# Reading a minibinder's interface with neudesin

The starting design is a 78-residue helical minibinder that lays its second helix across human neudesin, with support from its third. Every structure and outcome described here comes from computational prediction, and none has been confirmed by experiment.

Target sequence: GQTPRPAERGPPVRLFTEEELARYGGEEEDQPIYLAVKGVVFDVTSGKEFYGRGAPYNALTGKDSTRGVAKMSLDPADLTHDTTGLTAKELEALDEVFTKVYKAKYPIVGYTARRILNEDGSPNLDFKPEDQPHFDIKDEF

Starting binder: MSELERRFRRILRELGEYERYATAEEKNIAQFDVNFFRKAMREGDRRAAERSLDNFEGILRRVIRRAERERRRRRGSQ

Structure prediction before any mutation:
């Protein structure tokens, strides 16, 4: 049949371990460039002048850079998912950038294991996929 | 006031003048450059400070080029 399903309208749900995500840090020209924020993996290939190999902000790629985005920092200590100790202002900046830059411009290709799974590897039942209606291919027909 | 600080303030002022032509992403990335510059200056790392200003000026040039394209279109040079 041709019955549409809700999953066909949303972004794909692909799980990335830290090791797998690290493969997409812009080292290879024929690979896409991925960057995770808040555990959401974005394809930032269209922004390669910022994120590509040798580009100034490449350090954010191939990993969950939530802290670096929140602090607007490329300091090696901030290239991590860990938001411990961030101020309310930094958390607000993170949410603003996440929504107005990453979700607005870059397609979601998956989620980090930390966002999808509990520590014991079981599915996180509180997991909610992010919505990107601007990339809904059906609306382009 | 140091040469680097004068350069930084010039770029910051010019970007402010062209702010309406800057994308949300360019504004975000410019903030990384500002923060990196200030850290480099506090640490006395002149080469890092210079690199951050080069990147910051690169953002400014992108924004200015966009503004000039829009001004040419408004002059009717279609």

On helix 2, the binder's Glu25 forms a salt bridge with target Lys105 and a hydrogen bond with target Tyr106. Binder Ile29 rests against the target's Phe50 and Tyr57, while binder Phe32 sits among its Leu60, Met72 and Leu74. From helix 3, binder Arg62 pairs with target Glu49.

Each candidate makes replacements in the incumbent, the best binder so far, and is compared with it.

## Candidate 1: I29H, E70M

Q: What follows from I29H in helix 2 and E70M in helix 3?

A: Predicted binding is stronger, and both replacements enter the incumbent. His29 keeps isoleucine's contacts with target Phe50 and Tyr57, and its polar ring adds a hydrogen bond to target Tyr51. Binder Glu25 gains one to Tyr51 too. Position 70 has no steady contact before or after, so the new bonds are a plausible explanation, though neither replacement is tested alone.

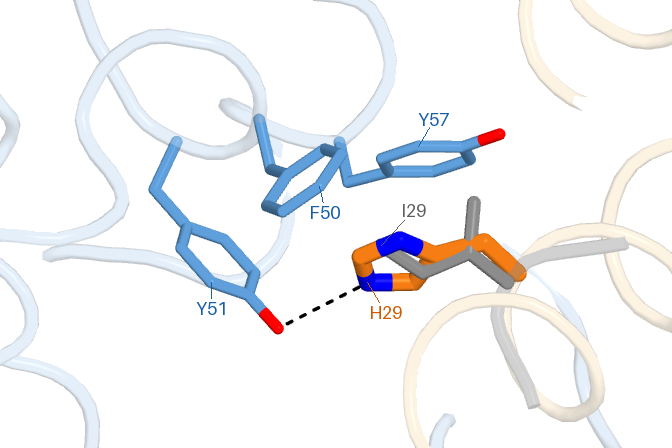
I29H beside target Phe50, Tyr51 and Tyr57, with the old side chain gray, the new one orange and target residues blue. These views use one predicted model apiece and draw its polar contacts as dashes; the description keeps to bonds found in a majority of the models.

## Candidate 2: E25I, F32S

Q: How does helix 2 respond to E25I and F32S?

A: The pair is predicted to be severely damaging, and the binder can no longer be placed reliably. Isoleucine cannot reproduce Glu25's polar bonds to target Tyr51, Lys105 and Tyr106. Serine lacks the nonpolar bulk that Phe32 sets against target Met72 and Leu74. Either loss could be responsible.

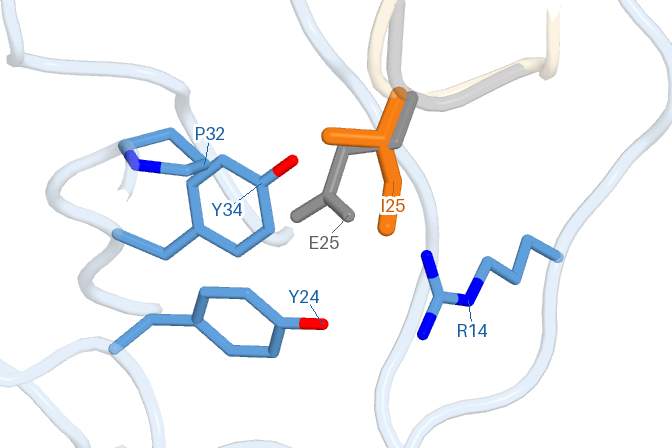
E25I, with the old binder laid onto the new pose, near target Arg14, Tyr24, Pro32 and Tyr34.

## Candidate 3: E25R, Q31E, N35W

Q: What happens when helix 2 carries E25R, Q31E and N35W?

A: The calculation strongly disfavors them and finds no dependable pose. Arginine puts a positive charge where Glu25 pairs with target Lys105, Q31E adds a charge beside target Met72, and bulky tryptophan replaces the amide that bonds to the backbone of target Lys71 and Met72. Their separate costs are unknown.

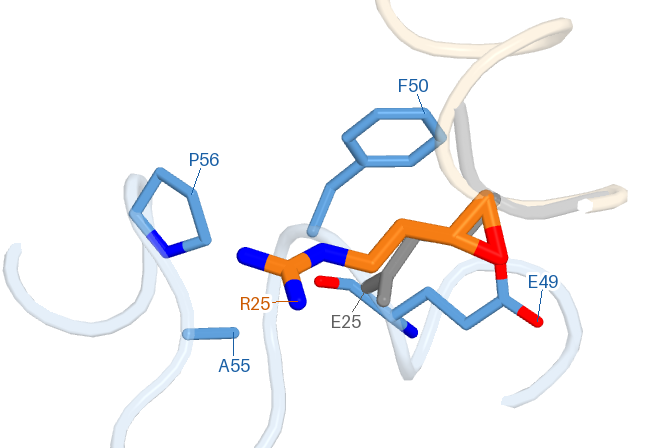
E25R, with the old binder laid onto the new pose, near target Glu49, Phe50, Ala55 and Pro56.

## Candidate 4: G44R, R75I

Q: What is the effect of G44R in a loop and R75I in helix 3?

A: Predicted binding is about the same, so the incumbent stays. Neither position steadily touches the target in either form. Shifts elsewhere, such as binder Thr23 reaching target Asp139 and Phe141, bring no net gain.

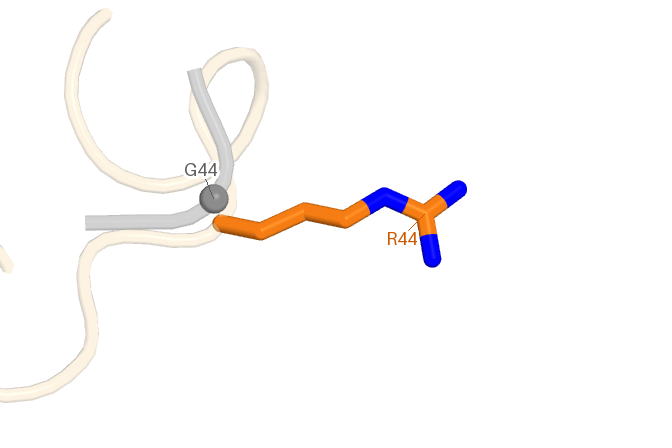
G44R, with no target residue close enough to draw.

## Candidate 5: R20A, F32I

Q: How do R20A in helix 1 and F32I in helix 2 fare?

A: They are predicted to be advantageous and are carried forward. Position 20 stays off the interface. Ile32 keeps phenylalanine's contacts with target Tyr57, Met72 and Leu74 but gives up Leu60, Gly68 and Ser73. A compact hydrophobic group may fit this patch more comfortably, although R20A could contribute indirectly.

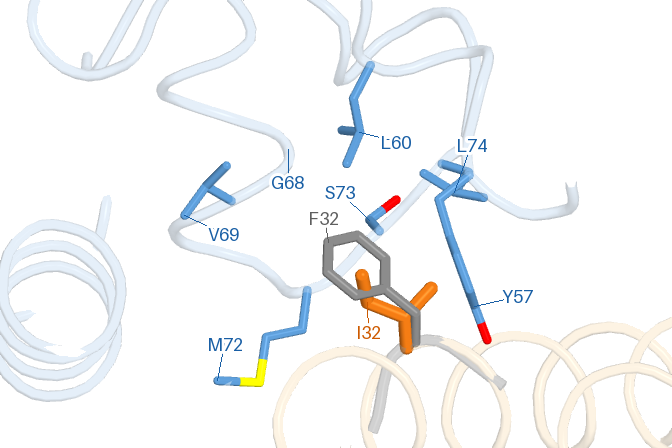
F32I among target Tyr57, Leu60, Met72, Leu74 and their neighbors.

## Candidate 6: E50R, R75I

Q: What do E50R and R75I do in helix 3?

A: They are predicted to be tolerated, without displacing the incumbent. One reverses a charge and the other removes one, but neither site holds a target contact, which probably explains the indifference.

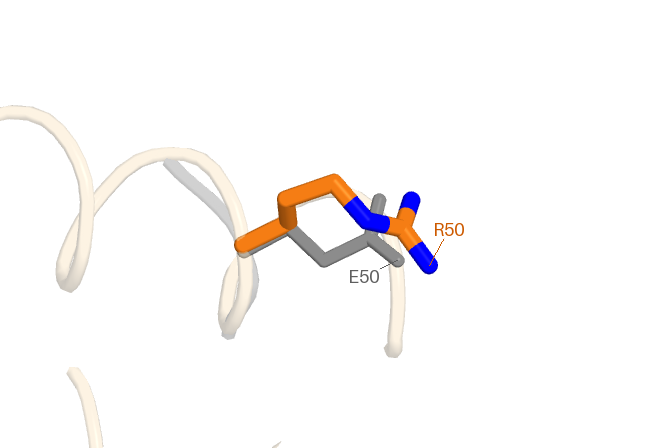
E50R, with no target residue within drawing range.

## Candidate 7: K39R, R62Y

Q: What comes of K39R in helix 2 with R62Y in helix 3?

A: The calculation shows no real preference, and neither is kept. Arg39 preserves lysine's salt bridge to target Asp75. Tyr62 gives up the bridge to target Glu49 but lies against that residue and Phe50, so ring contact may offset the lost charge pair.

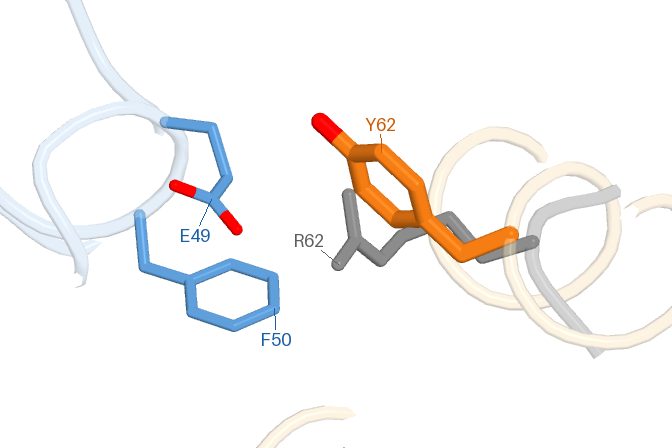
R62Y beside target Glu49 and Phe50.

## Candidate 8: H29I, I32F

Q: What if H29I and I32F restore the starting residues at these helix 2 sites?

A: Predicted binding is far weaker, and the incumbent stands. Ile29 retains target Tyr57 but loses Phe50 and Tyr51, and binder Glu25 also loses its bond to Tyr51. Phe32 reaches target Leu60 and Ser73 again, a reminder that a wider reach at one site need not improve the whole design.

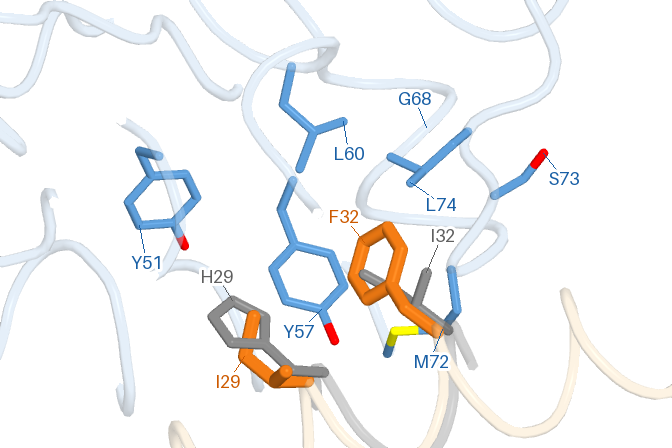
I32F and H29I with target Tyr51, Tyr57, Leu60, Met72 and Leu74.

## Candidate 9: N28M, D33M

Q: How does the design fare with N28M and D33M in helix 2?

A: The pair is predicted to be neutral and is set aside. Met28 extends asparagine's contact with target Val97 to Met72 and Tyr102. Met33 still touches target Tyr57 but lacks aspartate's hydrogen bond to it. Nonpolar gains may balance polar losses.

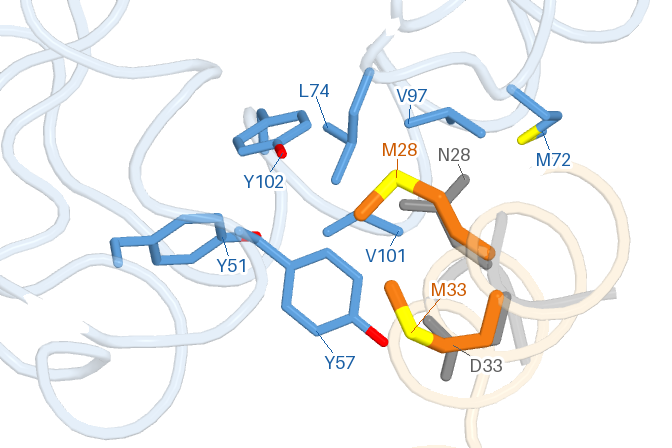
N28M and D33M with target Tyr57, Met72, Val97 and Tyr102.

## Candidate 10: N28T, F36M, R75I

Q: What results from N28T and F36M in helix 2, plus R75I in helix 3?

A: The calculation slightly favors this set, which becomes the incumbent. Thr28 keeps target Val97 and adds Met72. Flexible Met36 reaches target Ser73 and Leu74, whereas Phe36 has no steady partner. Position 75 remains out of contact, so the small gain plausibly comes from helix 2.

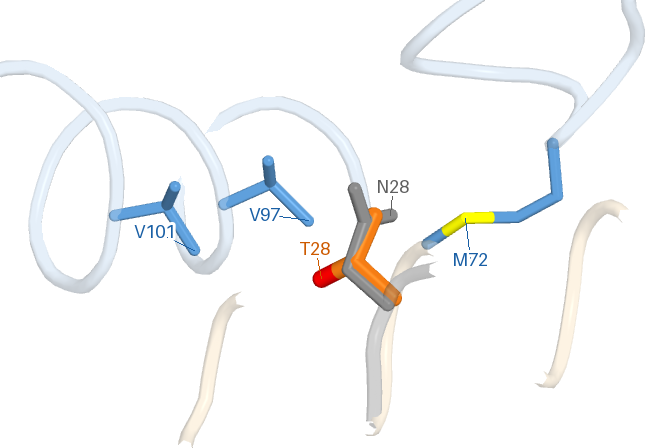
N28T near target Met72, Val97 and Val101.

## Candidate 11: H29L, N35W

Q: Where do H29L and N35W in helix 2 leave the design?

A: They are predicted to weaken binding and are dropped. Leu29 stays against target Phe50 and Tyr57 but loses Tyr51. Trp35 touches target Met72 without asparagine's hydrogen bonds to the Lys71 and Met72 backbone. Both trade polar bonds for nonpolar surface, and either may carry the cost.

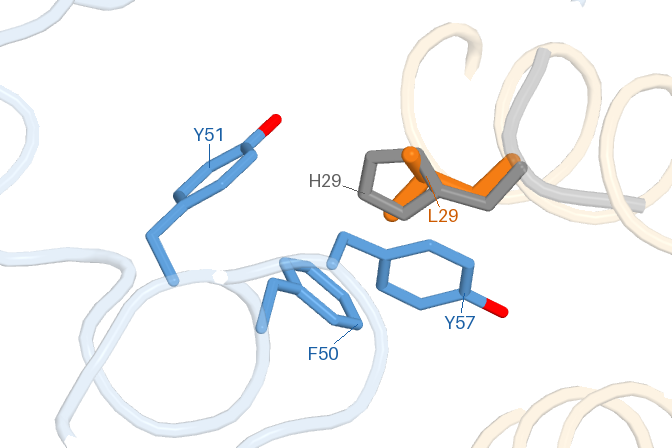
H29L beside target Phe50, Tyr51 and Tyr57.

## Candidate 12: K39H, I59V

Q: What changes with K39H in helix 2 and I59V in helix 3?

A: Predicted binding hardly moves, leaving the incumbent in place. His39 hydrogen-bonds to target Asp75 instead of forming a salt bridge, and the shorter Val59 only grazes target Tyr57. Both sites appear to allow some latitude.

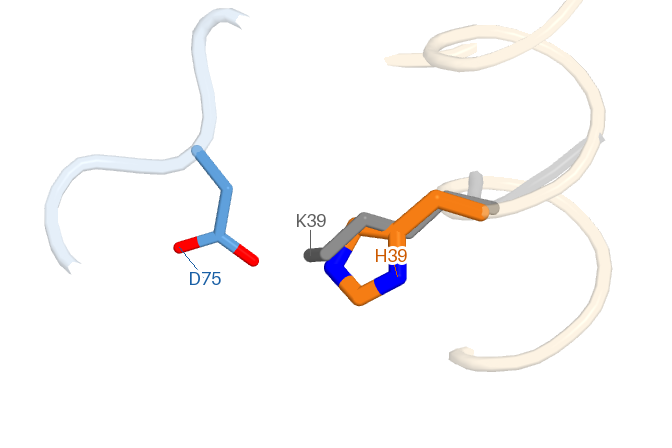
K39H beside target Asp75.

## Candidate 13: F8H, H29A, R73A

Q: How do F8H, H29A and R73A, one in each helix, compare with the incumbent?

A: They are predicted to be tolerated but are not adopted. Position 8 has no steady target contact, and Ala73 loses only a glancing touch on target Phe141. Ala29 keeps target Tyr57 while surrendering Phe50 and Tyr51, so histidine's own hydrogen bond seems dispensable here. Binder Glu25 still bonds to Tyr51, which may matter more.

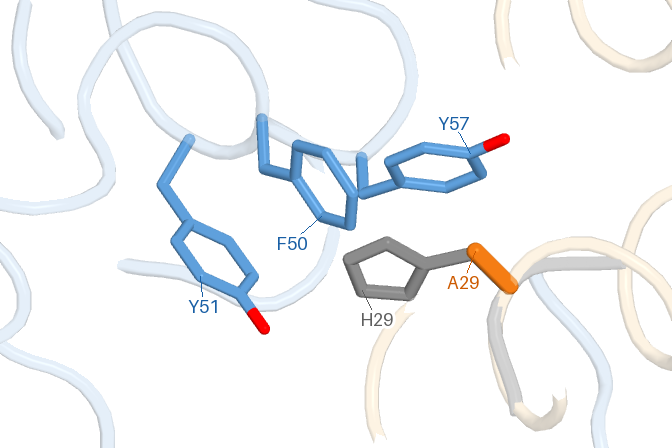
H29A with target Phe50, Tyr51 and Tyr57.

## Candidate 14: M36Q, R73A

Q: What about M36Q in helix 2 with R73A in helix 3?

A: Computed binding is essentially unchanged, and the incumbent remains. Gln36 loses target Ser73 but stays against Leu74 and hydrogen-bonds to its backbone, perhaps offsetting binder Lys39's lost salt bridge to target Asp75. Ala73 again sheds only a marginal contact.

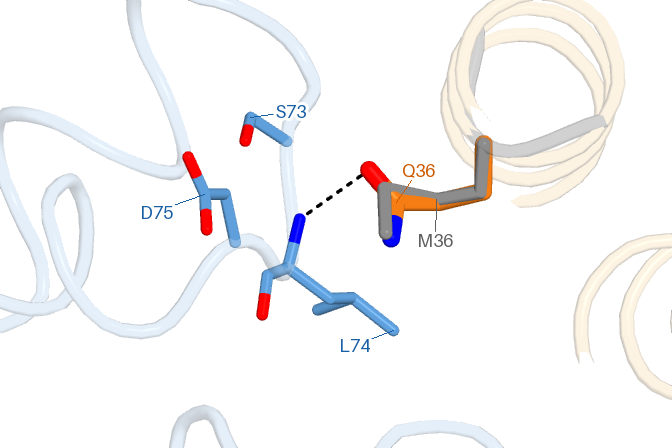
M36Q near target Ser73, Leu74 and Asp75.

## Candidate 15: H29Y, I32W

Q: What happens with the aromatic replacements H29Y and I32W in helix 2?

A: They are predicted to weaken binding greatly and are discarded. Tyr29 keeps histidine's partners. Trp32 loses target Leu74 but reaches Leu60, Val69, Ser73 and the Gly68 backbone. Meanwhile, binder Glu25 loses its hydrogen bond to target Tyr51 and its packing against Tyr106. The larger rings may nudge helix 2 out of its preferred seat.

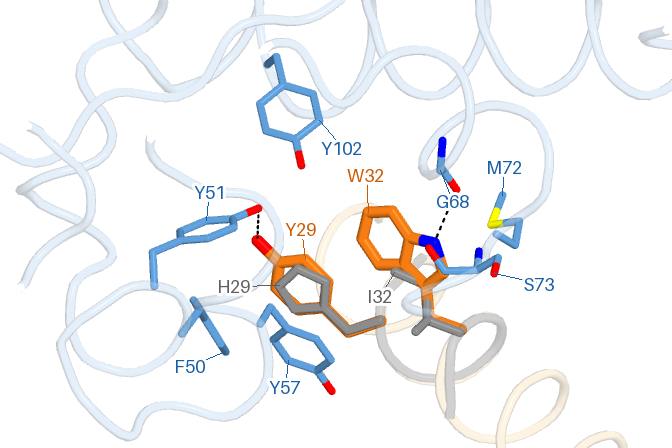
I32W and H29Y among target Phe50, Tyr51, Tyr57, Gly68, Met72 and Ser73.

## Candidate 16: E25V, H29V, M36L

Q: How does helix 2 take E25V, H29V and M36L?

A: This set is heavily disfavored by the calculation, which yields no trustworthy placement. Valines cannot supply the polar bonds to target Tyr51, Lys105 and Tyr106, while leucine's effect near target Leu74 is unknown. Losing binder Glu25 is a likely cause, though it is never replaced alone.

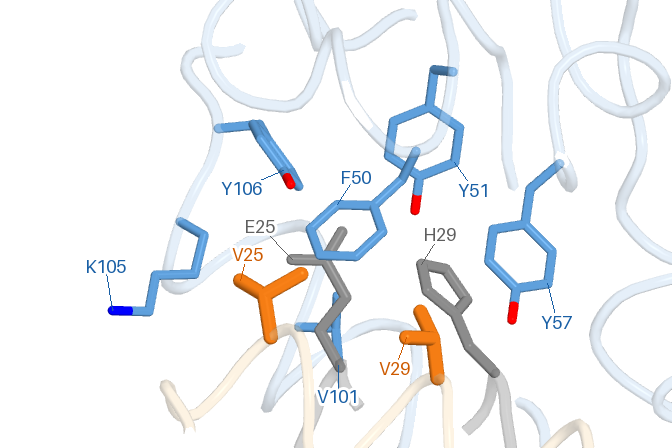
E25V and H29V with target Phe50, Tyr51, Tyr57, Val101, Lys105 and Tyr106.

## The resulting design

Candidate 10 is the best overall, with predicted binding far stronger than the starting design's and a confidently modelled interface. It carries R20A, N28T, I29H, F32I, F36M, E70M and R75I.

Final binder: MSELERRFRRILRELGEYEAYATAEEKTHAQIDVNMFRKAMREGDRRAAERSLDNFEGILRRVIRRAERMRRRRIGSQ

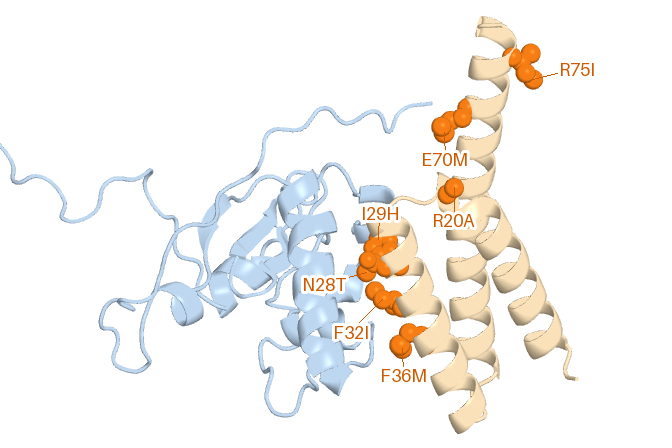
The whole final complex, with the target pale blue, the binder pale orange and side chains that differ from the start as orange spheres.

## What neudesin wants from a binder

The predictions favor an interface carried by binder helix 2, although the grouped replacements make each site's role an inference. Position 25 suits a glutamate that reaches target Tyr51, Lys105 and Tyr106. Position 32 suits a compact hydrophobe such as isoleucine against target Met72 and Leu74. At 29, histidine fits the target's aromatic cluster and alanine is tolerated, while at 35, asparagine's small amide bonds to the target backbone.

Binder Thr28 and Met36 together accompany a slight predicted gain. Those sites, along with 33, 39, 59 and 62, accept alternatives, and changes confined to positions away from the interface make little difference.

The predictions argue against combinations that put a nonpolar or positive residue at binder position 25, serine or a large aromatic at 32, or tryptophan at 35. Isoleucine, leucine, valine and tyrosine at 29 also appear in disfavored sets. Added contacts seem a poor trade when they cost binder Glu25 its hydrogen bond to target Tyr51.